# Nanobody design against the cell filamentation protein Fic

The starting design is a 120-residue nanobody (VHH) that sits against a largely helical surface of the bacterial cell filamentation protein Fic, using all three of its CDR loops. Every structure and every effect on binding described here is computed, and none is measured.

Target sequence, possibly a single domain of the protein: MYEAVNRSLDIYLEALAGKEQEKVLQKKPVLKIGELAKLVAETVPTIRHWTKAGLLSVANYSPGGYQLYSQDQVVVIKKIRKLQQQDRLTIAEIKKALEKDSQL

Starting nanobody: QVQLQESGGGLVQPGGSLRLSCAASGSIYEILSMGWYRQTPGNQRELVATINFLGSTTYADSLKGRFTISRENAENTVYLQMNSLKPEDTAIYYCKYDLLDISVDLFEYWGQGTQVTVSS

Modelled complex:
């Protein structure tokens, strides 16, 4: 009996967590790669690819060696996606453009 | 919220010129792209021109150098200079902004539209 009620509550909480979880992530000073991916609606492989390509900067590493990103990378990710979708730039072109923009 | 104010439309003779403007105001963190679209009755809106945050421009192929998009960075304003106007340019022109608000969420905003009529 307890298990069915607990399972229903867990399913309910999972269904409600998305937007509230996003609000919490927006306030964290640093984000793990999975948290960043969730916040910006990108996949982890995409974030990893852009980091390796030099488009994104890692702010620090956790004691376990996980990459940590600062909130300013959210803006950079939004710019990368926009440039790819609307202007069809290559990774190299995007990298040069972001350096010229001097964006924070 | 963000508000767009379009101006500059009207009636003009073939071969004439008009300049449209669209100013954005409100809670804006950063403008990523601005553009102009147009629509005739019974058709979908079609792209006219865009300019991104880097100043890079894109134009619909059919316009072939008759239209020029530009922006004024200090005033969050986009312009469309339309030269050598033809009757087929008659349409409602809409400005569009893609921007990040203060929450760094991406939104698109559309103006209410301004009528451009080219007739003899």
């Amino acid at each position: 009996m307890y298990e069915a009620v607990n399972r229903s509550l867990d399913i309910y909480l999972e269904a409600l967590a998305g937007k509230e979880q996003e609000k919490v992530l927006q306030k964290k000073p640093v984000l793990k790669i999975g948290e960043l991916a969730k916040l910006v609606a990108e996949t982890v492989p995409t974030i990893r690819h852009w980091t390796k390509a030099g488009l994104l900067s890692v702010a620090n590493y956790s004691p376990g060696g996980y990459q940590l990103y600062s909130q300013d990378q959210v803006v950079v990710i939004k710019k990368i996606r926009k440039l790819q979708q609307q202007d069809r730039l290559t990774i190299a072109e995007i990298k040069k453009a972001l350096e010229k923009d001097s964006q924070l | 919220q963000v508000q767009l104010q379009e101006s500059g439309g009207g009636l003009v003779q073939p071969g004439g010129s008009l300049r449209l403007s669209c100013a954005a105001s409100g809670s804006i963190y950063e403008i990523l792209s601005m553009g102009w679209y147009r629509q005739t009755p019974g058709n979908q809106r079609e792209l006219v021109a865009t300019i991104n945050f880097l100043g890079s421009t894109t134009y619909a192929d059919s316009l072939k150098g008759r239209f020029t998009i530009s922006r004024e960075n200090a005033e969050n304003t986009v312009y469309l200079q339309m030269n050598s106007l033809k009757p087929e340019d008659t349409a409602i022109y809409y400005c569009k902004y893609d921007l990040l608000d203060i929450s760094v969420d991406l939104f698109e905003y559309w103006g209410q539209g301004t009528q451009v009529t080219v007739s003899s």

Residues are numbered sequentially along each chain, not by an antibody scheme.

In CDR1, Tyr29 rests on target Val75, Leu32 lies against Lys79 and Lys82, and Ser33 hydrogen-bonds to Gln86. The binder's Glu30 forms a salt bridge with Lys79, although the target's negatively charged Asp101 is also close.

In CDR2, Asn52 hydrogen-bonds to target Asp87, while Phe53 and Leu54 together cover Lys79, Leu83, Ala97 and Asp101. In CDR3, Asp98 forms a salt bridge with target Lys82, Leu100 leans on Lys78, and Val104 meets Val75.

Mutations are all in the binder. Each variant is built on and compared with the reference, the best design so far, which is initially the starting design.

## 1. Positions 53 and 54

Mutating phenylalanine 53 to histidine and leucine 54 to lysine gives a poorer predicted binder, with no reliable pose. Both original side chains lie against target Leu83, and the replacements are more polar. Weaker hydrophobic contact is a plausible cause, though either mutation could be responsible. The starting design remains the reference.

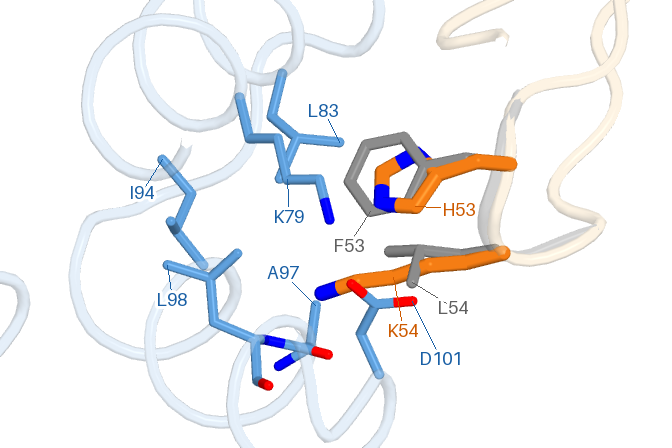
Phe53 to His and Leu54 to Lys, overlaid on the reference pose near target Lys79, Leu83, Ala97 and Asp101, with old side chains gray, new ones orange and target residues blue. Dashes in these pictures mark polar contacts in a single prediction; the text goes by what most predictions agree on, which may be fewer bonds.

## 2. Position 33

With serine 33 changed to threonine, the variant ranks worse and is set aside. Ser33 hydrogen-bonds to target Gln86, and threonine retains the hydroxyl, yet no dependable pose emerges. The added methyl group may crowd the site or turn the hydroxyl away.

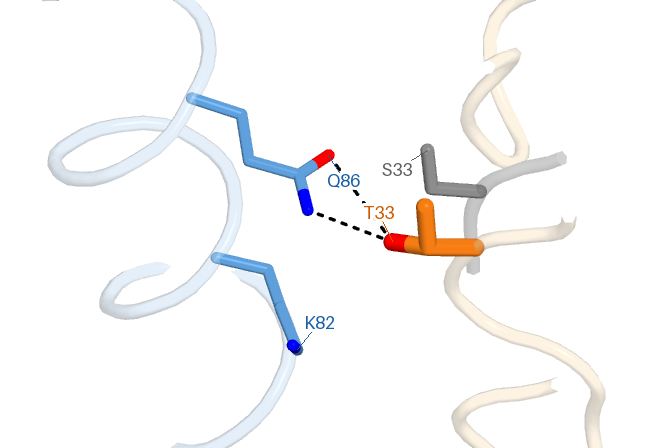
Ser33 to Thr, beside target Lys82 and Gln86.

## 3. Position 104

Valine 104 to phenylalanine brings a large predicted gain. Where valine reaches only target Val75, the aromatic ring covers both Val74 and Val75, and the binder's Leu100 now meets Val75 too. The larger side chain probably buries more of this hydrophobic patch. This variant becomes the reference.

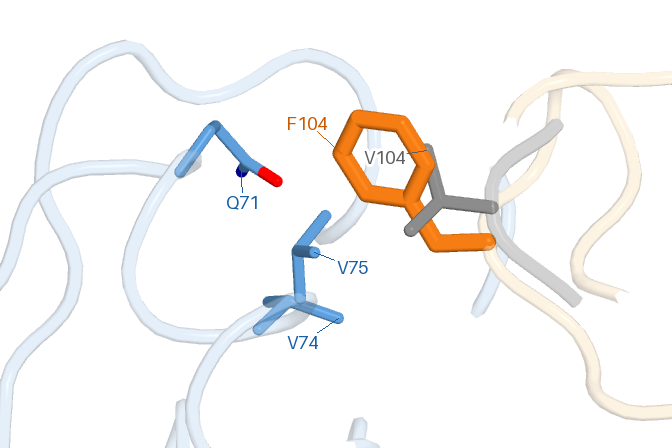
Val104 to Phe, with target Gln71, Val74 and Val75.

## 4. Positions 29 and 58

Tyrosine 29 to glutamine, combined with threonine 58 to glycine, is predicted to bind far worse, and its placement is uncertain. In the reference, Tyr29 rests on target Val75, whereas Thr58 only grazes Asp87. Removing the ring from a hydrophobic contact is the more obvious suspect, but glycine could also loosen CDR2. Neither mutation is kept.

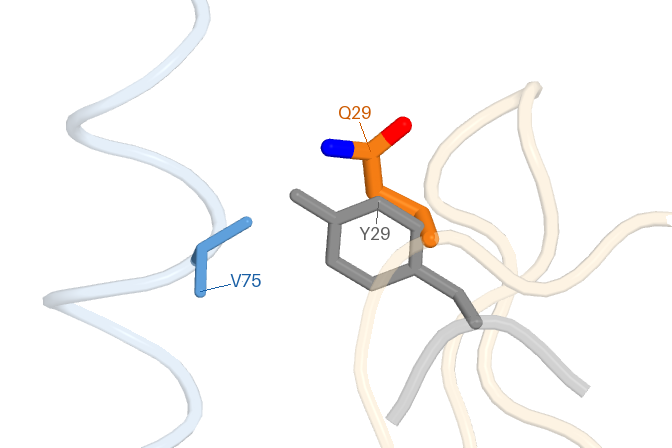
Tyr29 to Gln, next to target Val75.

## 5. Positions 30 and 50

Changing glutamate 30 to tyrosine and threonine 50 to serine causes a large predicted loss, with no trustworthy pose. Tyrosine removes the like-charge pairing with target Asp101 but cannot form the salt bridge to Lys79, which may matter more. Thr50 has only marginal contact with target Gln86, although its mutation could contribute. The reference stands.

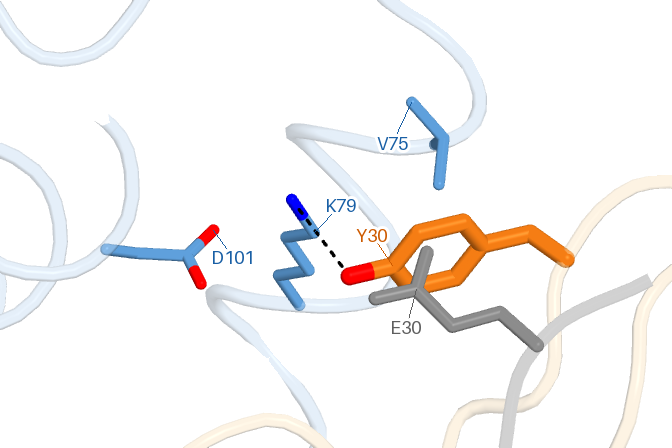
Glu30 to Tyr, among target Val75, Lys79 and Asp101.

## 6. Positions 30 and 52

The variant carrying glutamate 30 to arginine and asparagine 52 to methionine ranks far worse and is dropped. It cannot be placed with confidence. Arginine might complement target Asp101, but it would also face the positive Lys79. Methionine cannot reproduce the hydrogen bond from Asn52 to target Asp87, so either lost polar pairing could explain the result.

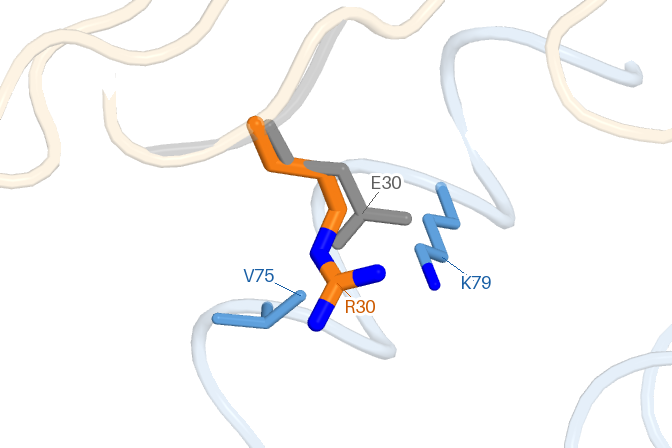
Glu30 to Arg, overlaid on the reference pose near target Val75 and Lys79.

## 7. Position 53

Phenylalanine 53 to tyrosine makes a much poorer predicted binder, without a settled pose, so phenylalanine stays. In the reference, the ring sits among target Lys79, Leu83, Leu98 and Asp101. Tyrosine adds only a hydroxyl, which suggests that this partly hydrophobic site has little room for a polar tip.

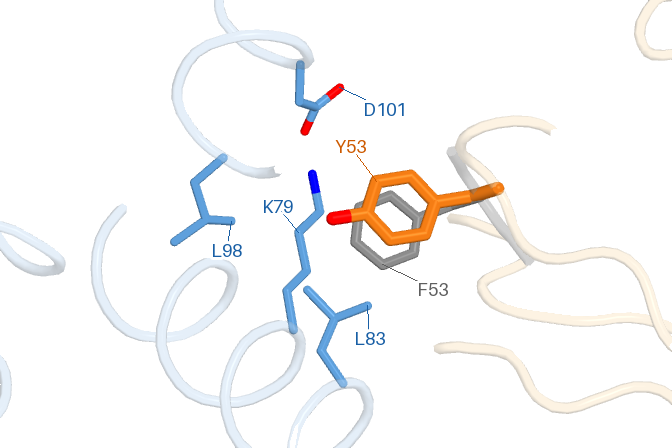
Phe53 to Tyr, surrounded by target Lys79, Leu83, Leu98 and Asp101.

## 8. Positions 100 and 104

A large predicted loss follows from leucine 100 to methionine together with phenylalanine 104 to isoleucine. The reference residues jointly cover target Val74, Val75 and Lys78, while the variant finds no convincing pose. Both replacements are hydrophobic, so shape probably matters: isoleucine is smaller and branched like the earlier valine, and methionine is more flexible than leucine. The pair is discarded.

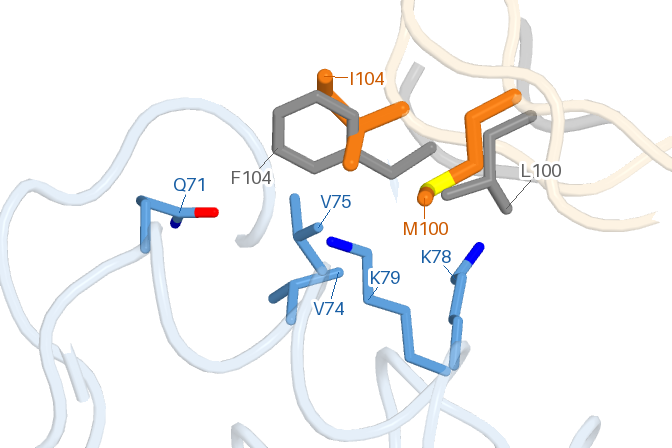
Leu100 to Met and Phe104 to Ile, facing target Val74, Val75 and Lys78.

## 9. Positions 98 and 104

Aspartate 98 to histidine with phenylalanine 104 to tyrosine ranks far worse and is not kept. No reliable pose is available to separate their effects. Histidine gives up the negative charge that pairs with target Lys82, while tyrosine brings a hydroxyl toward the nonpolar Val74 and Val75.

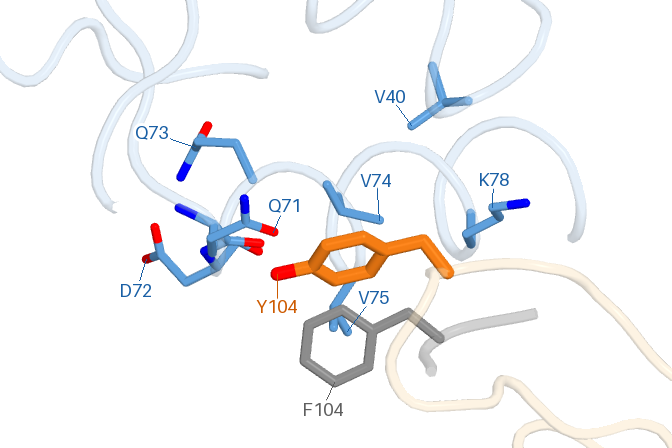
Phe104 to Tyr, overlaid on the reference pose near target Gln71, Val74, Val75 and Lys78.

## 10. Position 98

On its own, aspartate 98 to histidine is predicted to bind far worse, again with an unresolved pose. Loss of the salt bridge to target Lys82 is the likely cause, perhaps compounded by the bulkier ring. Since this mutation is enough to produce a large loss, variant 9 says little about tyrosine at 104. Asp98 is retained.

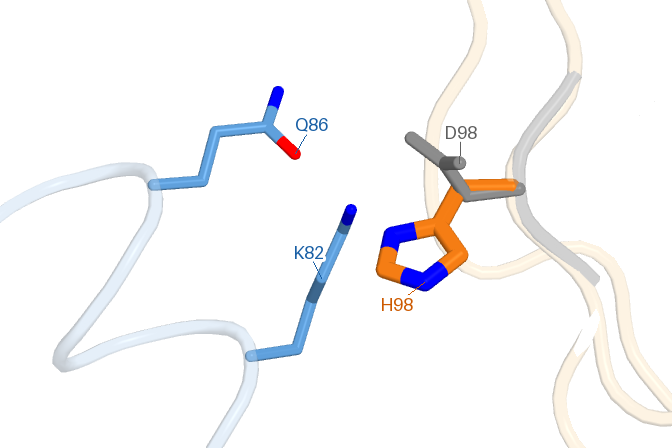
Asp98 to His, overlaid on the reference pose beside target Lys82 and Gln86.

## 11. Position 33

Serine 33 to glutamate yields a much poorer predicted binder and is rejected. Glutamate could in principle pair with target Lys82 or accept a hydrogen bond from Gln86, but no dependable pose forms. Together with the threonine result, this suggests that the position needs a small side chain.

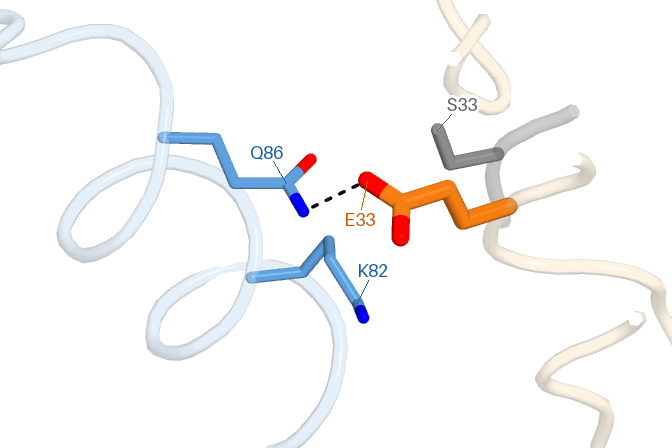
Ser33 to Glu, near target Lys82 and Gln86.

## 12. Position 53

The mutation of phenylalanine 53 to glycine ranks far worse, leaving the reference unchanged and the variant's pose in doubt. Glycine has no side chain to set against target Lys79, Leu83, Leu98 and Asp101, and it makes the loop more flexible. With the histidine and tyrosine variants also ranking worse, the site appears to prefer a nonpolar ring of phenylalanine's size.

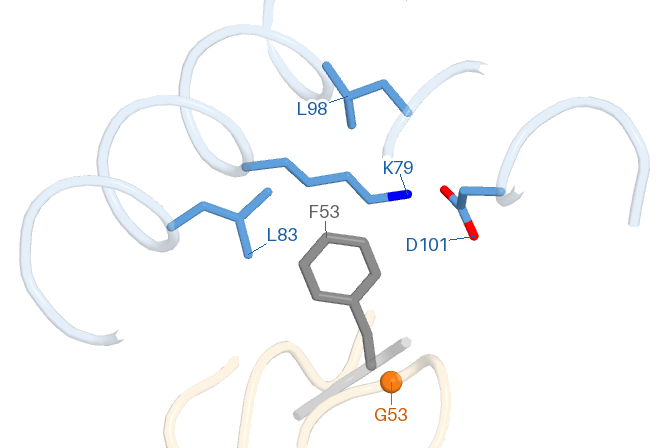
Phe53 to Gly, overlaid on the reference pose with target Lys79, Leu83, Leu98 and Asp101.

## 13. Positions 52 and 103

Asparagine 52 to histidine plus serine 103 to glutamine produces a large predicted loss and no credible pose. Histidine can hydrogen-bond, but its ring may not fit where Asn52 meets target Asp87. Ser103 only brushes target Gln26, which makes position 52 the likelier cause without establishing it. Both mutations are dropped.

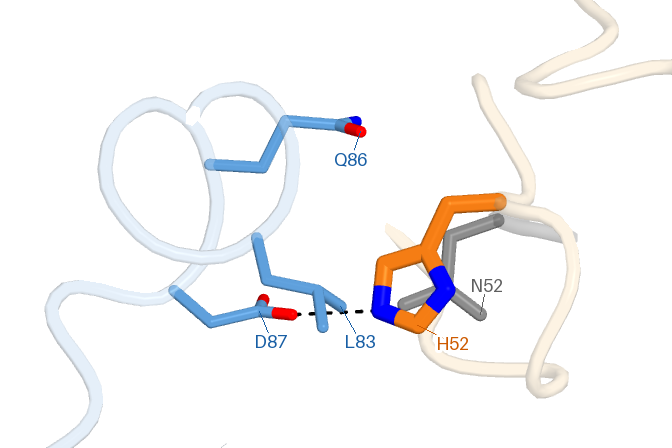
Asn52 to His, near target Leu83, Gln86 and Asp87.

## 14. Positions 32 and 54

With leucine 32 mutated to glutamine and leucine 54 to asparagine, the design is predicted to bind far worse and is set aside. Leu32 lies along target Lys79 and Lys82, whose side chains offer hydrocarbon surface below their charged tips, and Leu54 contacts Leu83, Ala97 and Asp101. Polar amides probably suit these surfaces less well, though the variant has no firm pose to confirm it.

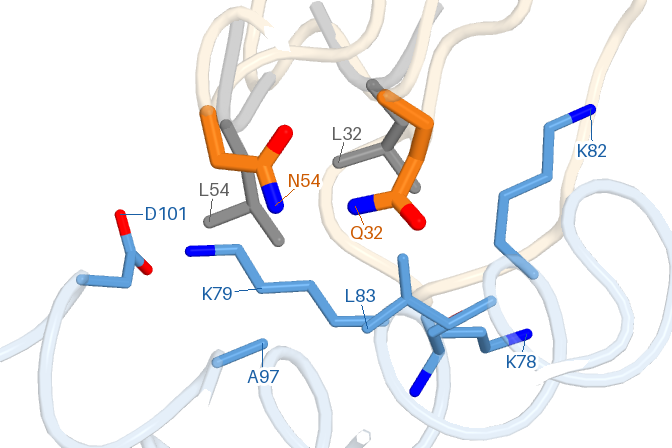
Leu32 to Gln and Leu54 to Asn, overlaid on the reference pose near target Lys79, Lys82, Leu83 and Ala97.

## 15. Positions 54 and 102

Leucine 54 to valine with isoleucine 102 to glutamate makes a better predicted binder. Val54 loses contact with target Leu83, keeps Ala97 and Asp101, and gains a backbone hydrogen bond to Lys100. The binder's Leu32 also picks up target Lys78.

The shorter hydrophobic side chain may let CDR2 settle closer. Position 102 has no persistent target contact before or after, but glutamate could act indirectly near this lysine-rich surface, so neither mutation can take sole credit. Both enter the reference.

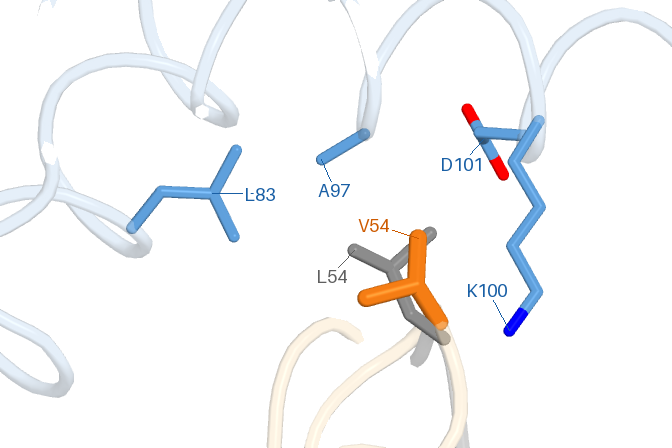
Leu54 to Val, with target Leu83, Ala97, Lys100 and Asp101.

## 16. Positions 54 and 56

Valine 54 to proline, alongside serine 56 to alanine, ranks far worse and is not carried forward. Its pose is unreliable. Proline restricts the backbone and lacks an amide hydrogen, so it may disturb the loop shape that allows the hydrogen bond to target Lys100. Ser56 makes only slight contact with target Asp87, but its contribution cannot be excluded.

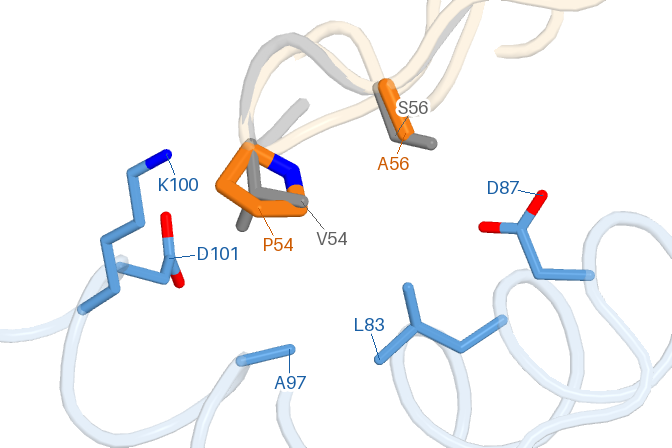
Val54 to Pro and Ser56 to Ala, overlaid on the reference pose near target Asp87, Ala97, Lys100 and Asp101.

## 17. Positions 103 and 105

Serine 103 to leucine and aspartate 105 to asparagine together give a predicted gain. Asp105 only skims target Gln26 and Lys78, whereas Asn105 hydrogen-bonds to Gln26. Its amide can donate as well as accept hydrogen bonds, which may suit a glutamine partner. Position 103 remains at the fringe of Gln26, so the contacts point toward Asn105 without isolating it. This variant becomes the reference.

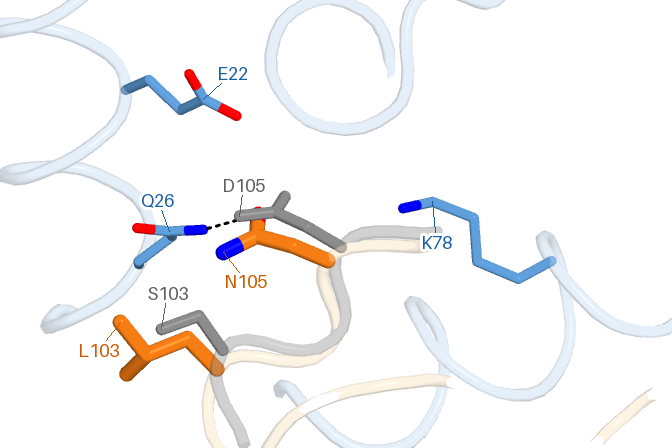
Ser103 to Leu and Asp105 to Asn, near target Glu22, Gln26 and Lys78.

## The resulting design

Variant 17 is the best overall and ranks far better than the starting design, with moderate confidence in its predicted interface. It carries Val54, Glu102, Leu103, Phe104 and Asn105.

Final nanobody: QVQLQESGGGLVQPGGSLRLSCAASGSIYEILSMGWYRQTPGNQRELVATINFVGSTTYADSLKGRFTISRENAENTVYLQMNSLKPEDTAIYYCKYDLLDELFNLFEYWGQGTQVTVSS

Some contacts differ in this model. Ser33 rests against target Lys82, and Asn52 hydrogen-bonds to Gln86, so their original hydrogen bonds may not be essential. Phe104 also reaches target Gln71 and makes a backbone hydrogen bond to Lys78.

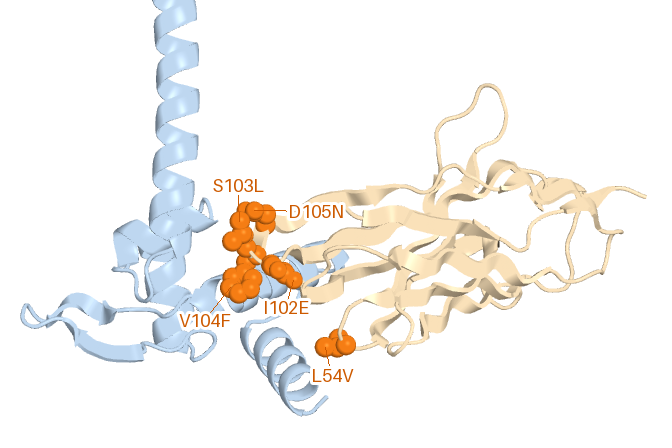
The final complex, with the target pale blue, the binder pale orange and side chains that differ from the start as orange spheres.

## What this target wants from a binder

The predictions favor hydrophobic cover in two places. Around target Val74 and Val75, phenylalanine at binder position 104 gives the clearest gain, flanked by Tyr29 and Leu100. Around target Leu83 and Ala97, they favor phenylalanine at 53 and a compact hydrophobic residue such as valine at 54.

The target's lysines offer both nonpolar surface and charge. The favored design lays Leu32 along Lys78, Lys79 and Lys82, and pairs Asp98 with Lys82 and Glu30 with Lys79. It keeps a small serine at 33 and places asparagines at 52 and 105 to meet target Gln86 and Gln26.

The predictions argue most directly against enlarging Ser33, adding a hydroxyl to Phe53 or removing its ring, and replacing Asp98 with histidine. With less certainty, because the mutations come in pairs, they also disfavor losing the acid at 30, bulkier residues at 52, polar replacements at 29, 32 or 54, and proline at 54.